# Mutations in a minibinder against a ubiquitin-like domain

The target is a ubiquitin-like domain-containing protein from Percomorphaceae, and the sequence used here may be a single domain of it.

Target sequence: MGKLYQVMVHGLRGEKTLIDLCNTEEQMQKMTVRQLKEKIAEKLPQTAGQENLRLIFTDKQLNEDAKPLSEYGIQHMSVIQLVIKVPGGLTA

The site is a face of β-strands bordered by loops. The target's strands supply hydrophobic I56, V79, V83 and I84, along with H10, K16, R54 and Q81. Its loops add L12, R13, T58, D59, Q61, K85 and P87.

Starting binder: GPPSFEEIIVAFLRDFYRYGPEEPDRTYRILRRRLERLLRRGFLSPEEAEQLRYVLKGTREYYRERLRQ

Predicted structure:
């Protein structure tokens, strides 16, 4: 039936933020990566507009904005890892 | 060519998700040693290594919680 669907976002320094996604299974089945990114940006404004920011779920990068989260296997209380795509950061 | 940081993270998470649910602490120790080796060999920058350390710590805690259930 209707229930709150959430994911846990792990930040760049291990911060854990619970993100509310929606409250019906129908909405959850349709929710896209783009919509997830928008909800993350609402709660974590510092992530908005970060071109080098990547979202990872298990061994999959969420790089197709129009693809439903369900196609990645994301479900209630899944963990989404944030990382920054950096070049080799050697000072030399 | 050498793997990108994204490819390295994916490989670490793949191994963690395969072995970590039953043995989160052991899996963490093995992967931490691998991470530190890559850092010493120059395959990870200090910044990349720090991000991966946070990833491994969070993934360990996630599987510790699931194992308790």
């Amino acid at each position: 039936m209707g229930k709150l669907y959430q994911v846990m976002v792990h930040g760049l320094r291990g911060e854990k933020t619970l993100i509310d996604l929606c409250n019906t299974e129908e909405q959850m089945q349709k929710m896209t990566v783009r919509q997830l990114k928008e909800k993350i940006a609402e709660k974590l404004p510092q992530t908005a507009g970060q071109e080098n920011l990547r979202l990872i779920f298990t061994d999959k990068q969420l790089n197709e904005d129009a693809k439903p989260l369900s196609e990645y296997g994301i479900q209630h209380m899944s963990v989404i890892q944030l990382v920054i795509k950096v070049p080799g950061g050697l000072t030399a | 060519g050498p793997p990108s940081f994204e490819e390295i993270i994916v490989a670490f998470l793949r191994d963690f998700y395969r072995y970590g649910p039953e043995e989160p602490d052991r899996t963490y120790r093995i992967l931490r040693r691998r991470l530190e080796r890559l850092l010493r060999r120059g395959f990870l920058s200090p910044e990349e290594a720090e991000q991966l350390r946070y990833v491994l710590k969070g993934t360990r805690e996630y599987y510790r919680e699931r194992l308790r259930q």

This 69-residue minibinder meets the site with helices 1 and 3. All structures and effects on binding described here are computed, not measured. Each mutant is made from, and compared with, the baseline, meaning the best design so far. Target residues are labelled as such, and all others belong to the binder.

1. L13→I and R14→K change neighbours on helix 1, where L13 rests against target I56 and T58, and R14 against target D59. What the pair does is reduce predicted binding. The mutant cannot be placed reliably on the target, so neither mutation can be singled out. Both conserve chemical character, which suggests that side-chain shape matters here. The starting design remains the baseline.

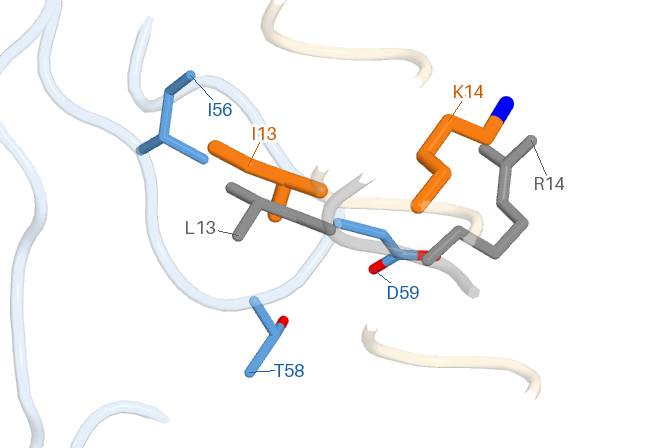
L13→I and R14→K near target I56, T58 and D59, with old side chains in gray, new ones in orange and target residues in blue. The close-ups each come from a single predicted structure, whose polar contacts are dashed; some don't hold up in repeat predictions, and the text doesn't count them.

2. F5→R puts a charge on helix 1 in place of a ring that only grazes target I84 and V86. What it produces is weaker predicted binding, and it is dropped. No dependable binding mode emerges, though arginine may be a poor neighbour for these nonpolar residues.

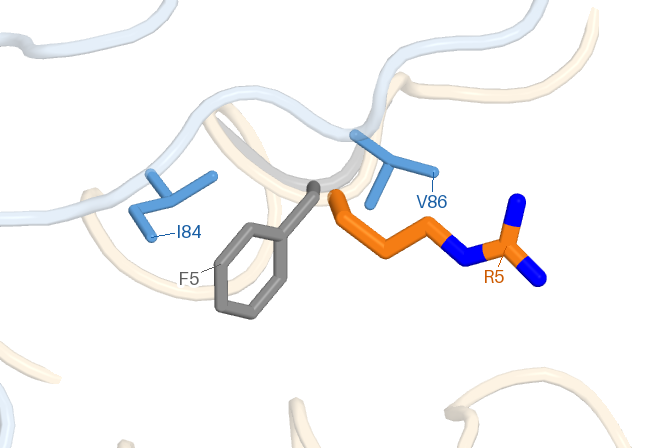
F5→R beside target I84 and V86.

3. E6→V removes a helix 1 glutamate that forms a salt bridge with target R54 and touches target Q61 and K85. For this mutant, predicted affinity rises relative to the baseline. Valine keeps the latter contacts, while V10 now reaches target I56, L13 target Q81, and Q51 target V83. Closer packing across the interface seems to outweigh the lost salt bridge. E6→V is carried forward.

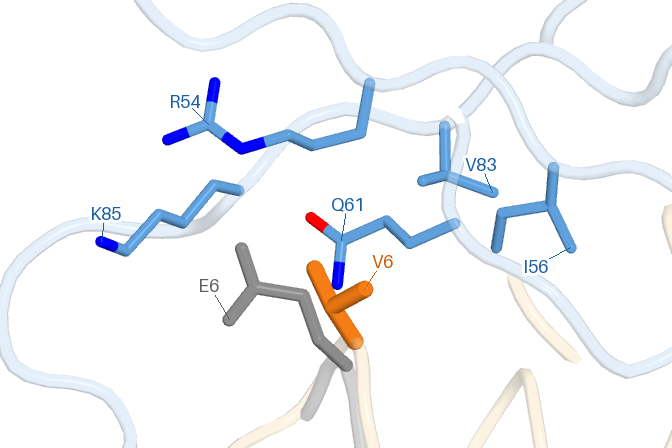
E6→V with target R54, I56, Q61, V83 and K85.

4. Y54→Q replaces a helix 3 tyrosine that lies against target R13. What this does, basically, is reduce modelled binding. Glutamine still touches that arginine, and F5 gains contact with target V83, but a broad ring probably supports the arginine better than an amide does. Y54 stays.

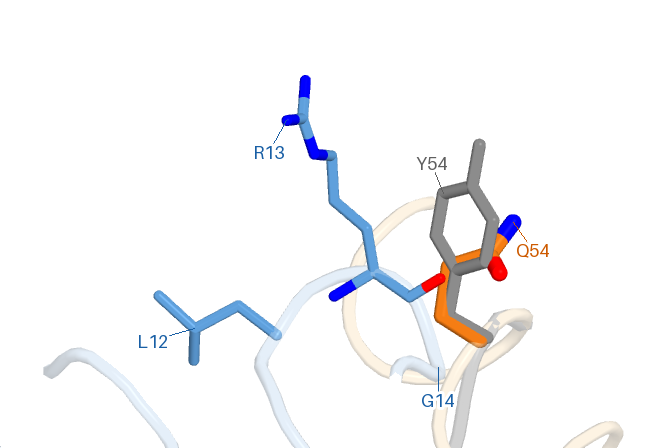
Y54→Q beside target L12, R13 and G14.

5. V10→F and Q51→Y add a ring to each contact helix. V10 touches target I56 and D59, while Q51 touches target V83 and hydrogen-bonds to the backbone of target I84. The pair produces much weaker predicted binding and is set aside. There is no trustworthy complex to inspect; crowding by either ring is plausible.

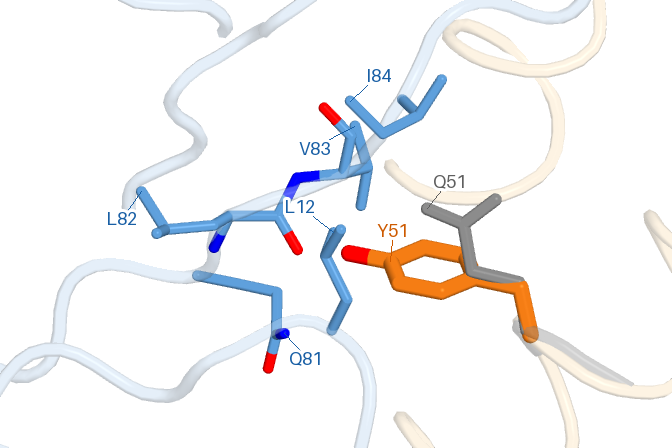
Q51→Y, overlaid on the earlier design's pose, with target L12, Q81, L82, V83 and I84.

6. Y62→V shrinks the helix 3 residue that sits on target V79. Computed affinity rises sharply. Valine keeps that contact, and L13 loses its touch on target Q81. The contacts do not explain so large a gain, although a compact nonpolar group may fit more easily here. Y62→V joins E6→V in the baseline.

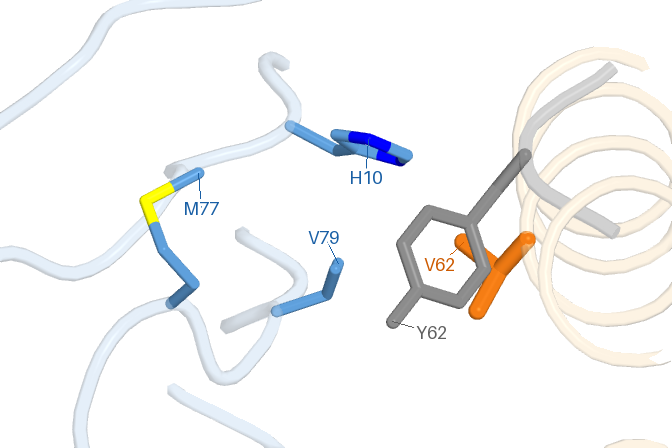
Y62→V with target H10, M77 and V79.

7. I9→M alters the helix 1 residue lying against target I56 and V83. What it does is cut predicted binding severely. Methionine has the same partners, and F5 gains target V83, so no lost contact accounts for the result. A longer, more flexible chain may fit this patch badly. The mutation is discarded.

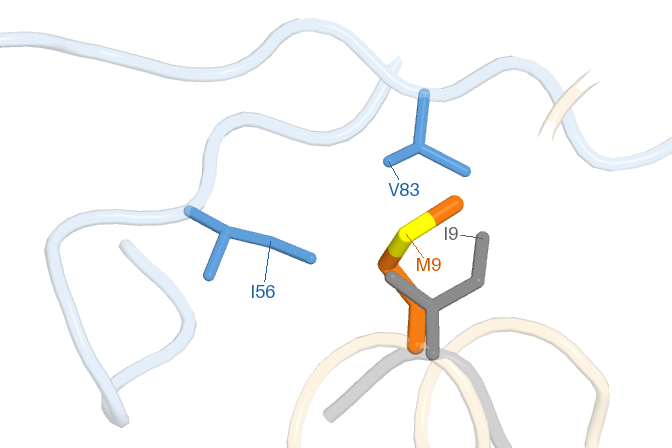
I9→M against target I56 and V83.

8. G58→N adds a side chain where helix 3 just brushes target H10. What it produces is far weaker modelled binding. Asparagine now presses on the histidine, and F5 loses a contact with target V86. Glycine probably allows a close approach that asparagine obstructs, and G58 is kept.

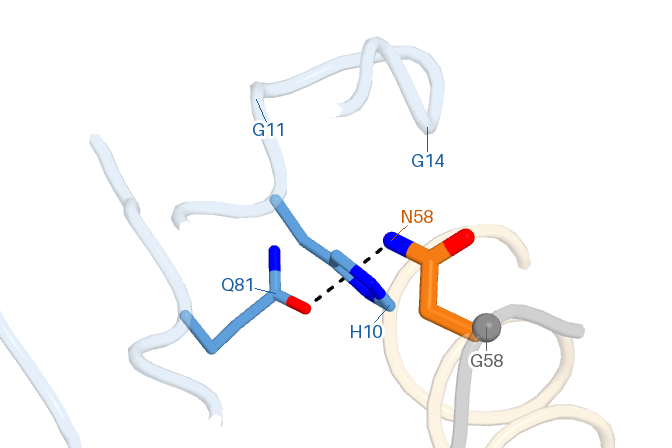
G58→N among target H10, G11, G14 and Q81.

9. V6→Y enlarges a residue that, in the present baseline, touches target R54, Q61 and K85. Predicted affinity stays about level. Tyrosine hydrogen-bonds to the backbone of target N52 and K85 and lies against target R54, V83, I84 and K85. The position appears to have room for a ring without profiting from it, and the baseline keeps V6.

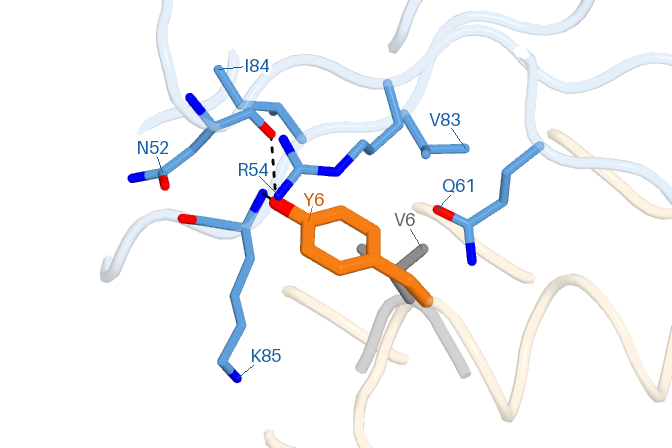
V6→Y with target N52, R54, Q61, V83, I84 and K85.

10. L13→I, now on its own, moves the branch point of a side chain resting on target I56. What this does is reduce expected binding. Isoleucine touches target T58 instead, so branching nearer the backbone may cost it reach across the site. L13 stays.

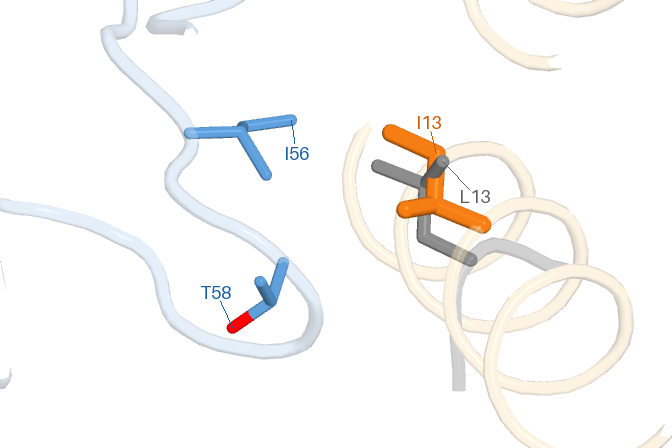
L13→I near target I56 and T58.

11. V10→R and Q51→W replace a valine next to target D59 and the glutamine that engages target V83 and the backbone of target I84. Together they produce much weaker predicted binding and are dropped. Arginine could in principle pair with the aspartate, but no reliable complex forms to show it. As in mutant 5, added bulk at either position could be responsible.

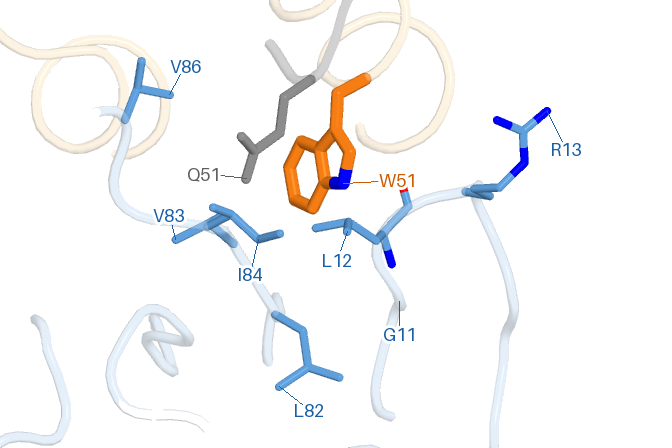
Q51→W with target L12, R13, V83, I84 and their neighbours.

12. Q51→F changes that glutamine alone, removing the side chain that touches target V83 and bonds to the backbone of target I84. Modelled affinity falls steeply, and the binder's placement is again uncertain. An aromatic ring at 51 is thus enough to do the damage, perhaps through its rigid bulk, and may also account for mutants 5 and 11. The baseline is unchanged.

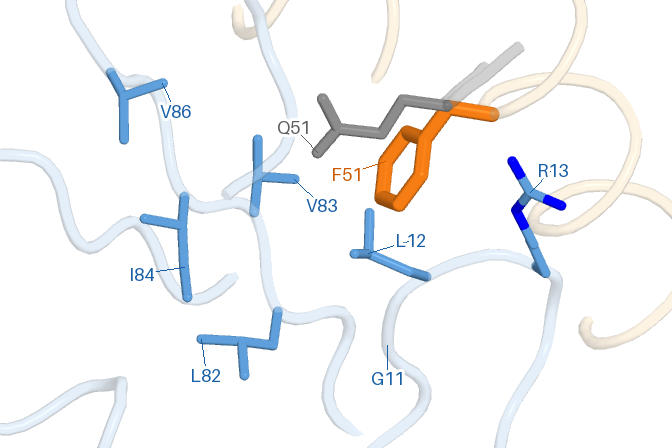
Q51→F with target L12, R13, V83, I84 and nearby residues.

13. E61→D shortens a helix 3 acid in marginal contact with target K16. What it does, basically, is leave predicted binding as it was. Aspartate forms a salt bridge with the lysine, but such pairs often gain little when water competes for the charges, which may be the case here. E61 is retained.

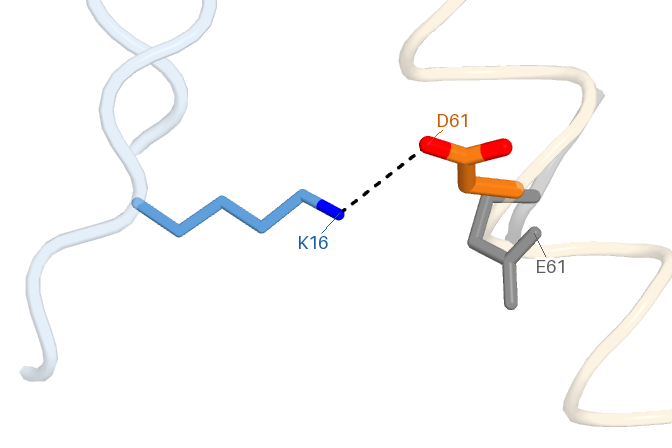
E61→D beside target K16.

14. R14→M removes the positive charge lying against target D59. What it produces is far weaker computed binding. Methionine still touches the aspartate, while F5 loses target V86. Contact alone seems insufficient beside this acidic loop, where an opposite charge is probably what counts. R14 stays.

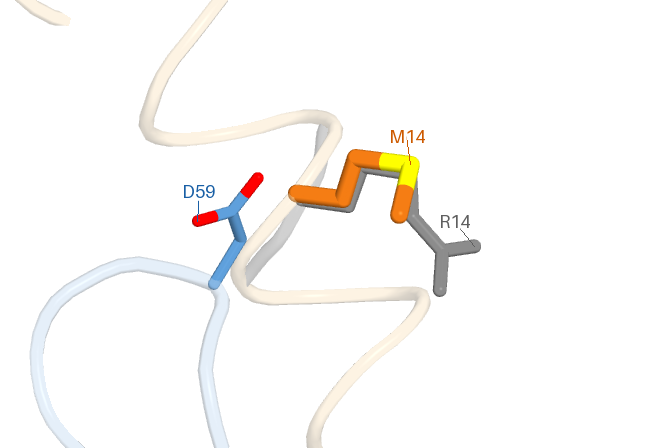
R14→M beside target D59.

15. L13→W and Y17→L change successive turns of helix 1, where L13 touches target I56 and Y17 touches target T58. Predicted affinity falls a long way. W13 meets target T58 in place of target I56, L17 touches target T58 and D59, and R14 loses that aspartate. Tryptophan may be displacing the helix, but the two effects cannot be separated. Neither mutation is kept.

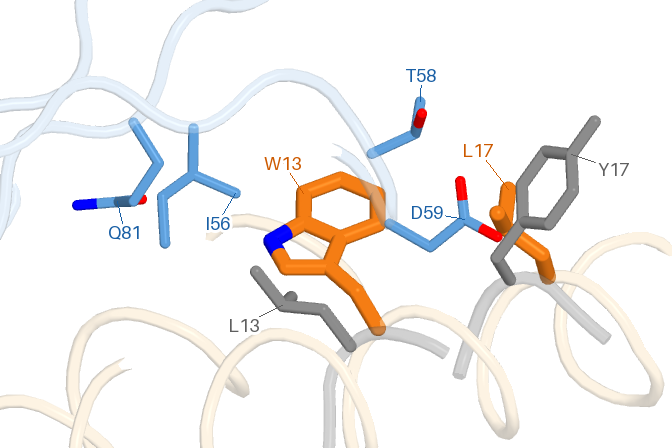
L13→W and Y17→L with target I56, T58, D59 and Q81.

16. E48→Y replaces a helix 3 glutamate that leans on target V86. It leaves expected binding about where it was. Tyrosine touches target K85, V86 and G89 and hydrogen-bonds to the backbone of target V86, while F5 loses that valine. The changes may cancel, or contacts near the target's chain end may be worth little. E48 stays.

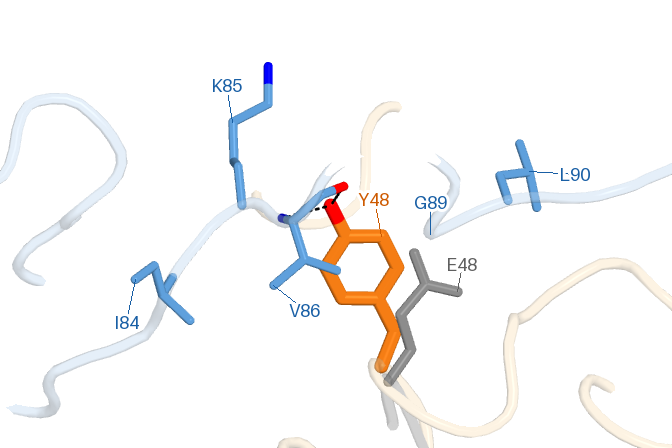
E48→Y with target I84, K85, V86, G89 and L90.

17. I9→V trims one carbon from the residue on target I56 and V83. What it produces is tighter predicted binding. Valine keeps both partners, though F5 loses target V86. Taken with I9→M, this suggests a shallow space best filled by a short, branched side chain. I9→V enters the baseline.

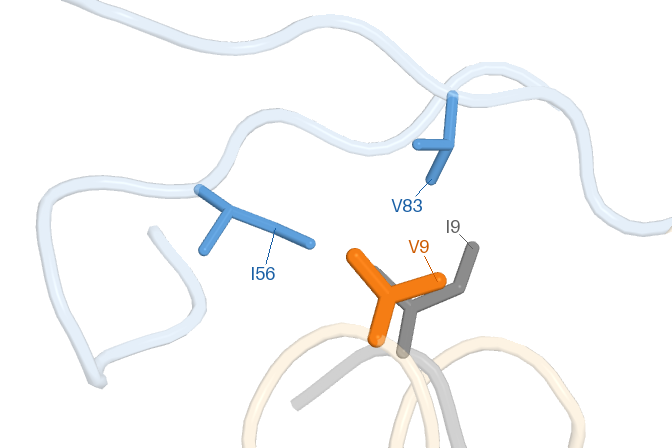
I9→V against target I56 and V83.

18. F5→V and Y54→N remove two rings, the first skimming target V83 and I84 and the second lying against target R13. Modelled affinity falls relative to the baseline. V5 and V6 both pick up target K85, and N54 still touches target R13. Loss of the tyrosine ring would agree with mutant 4, but F5→V may contribute. Both are dropped.

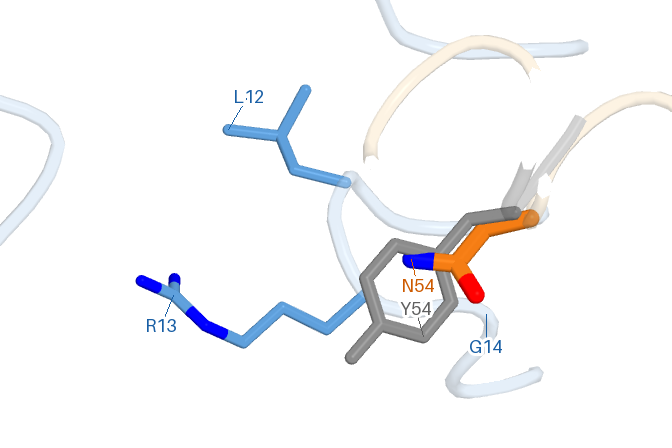
Y54→N beside target L12, R13 and G14.

19. Y17→R and Q51→L replace the tyrosine on target T58 and the glutamine that now touches target I84 and bonds to its backbone. What the pair does is boost predicted binding, and both mutations are kept. R17 holds target T58 and adds a salt bridge to target D59, while L51 gives up the hydrogen bond and settles against target L12, R13 and P87. The binder shifts: V9, V10 and L13 leave target I56, while F5 gains target V83, V6 target K85, and V10 target Q61. Charge pairing and aliphatic packing could each help, and neither mutation can take sole credit.

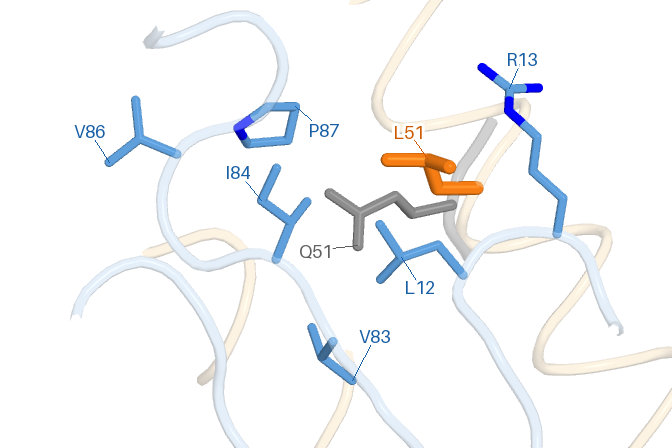
Q51→L with target L12, R13, V83, I84, V86 and P87.

Mutant 19 is the best design overall, carrying E6→V, I9→V, Y17→R, Q51→L and Y62→V. Its predicted binding is far better than that of the starting design, and its interface is modelled with confidence.

Final binder: GPPSFVEIVVAFLRDFRRYGPEEPDRTYRILRRRLERLLRRGFLSPEEAELLRYVLKGTREVYRERLRQ

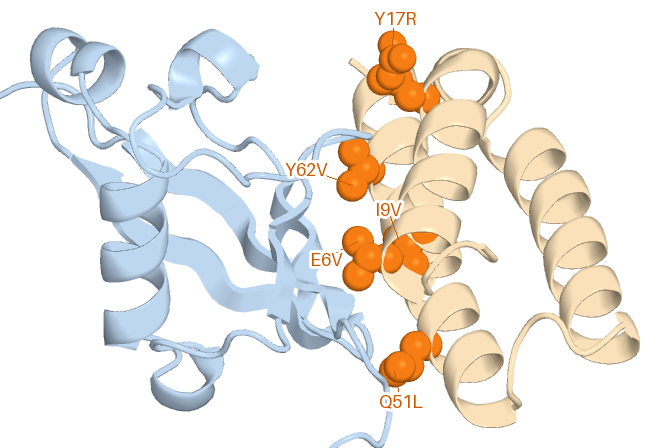
The whole final complex, with the target in pale blue, the binder in pale orange and side chains that differ from the start as orange spheres.

Against this target, the predictions favor compact nonpolar side chains facing the strands: V9 on target V83, V62 on target V79, and V6 among target R54, Q61 and K85, where tyrosine also serves. They prefer glycine to asparagine at 58 and leucine to isoleucine at 13. Beside target D59 they favor positive charge, with R14 and R17 both forming salt bridges, though only R14 is tested alone. Target R13 is best served by the ring of Y54, joined in the final model by L51 and a salt bridge from E50.

The predictions argue against an aromatic ring at 51, methionine at 9 or 14, arginine at 5 and an amide side chain at 54. Large residues at 10 and 13 are suspect, but appear only in double mutants. Extra hydrogen bonds or salt bridges at 6, 48 and 61 bring no clear predicted gain, so a close fit appears to matter more than added contacts.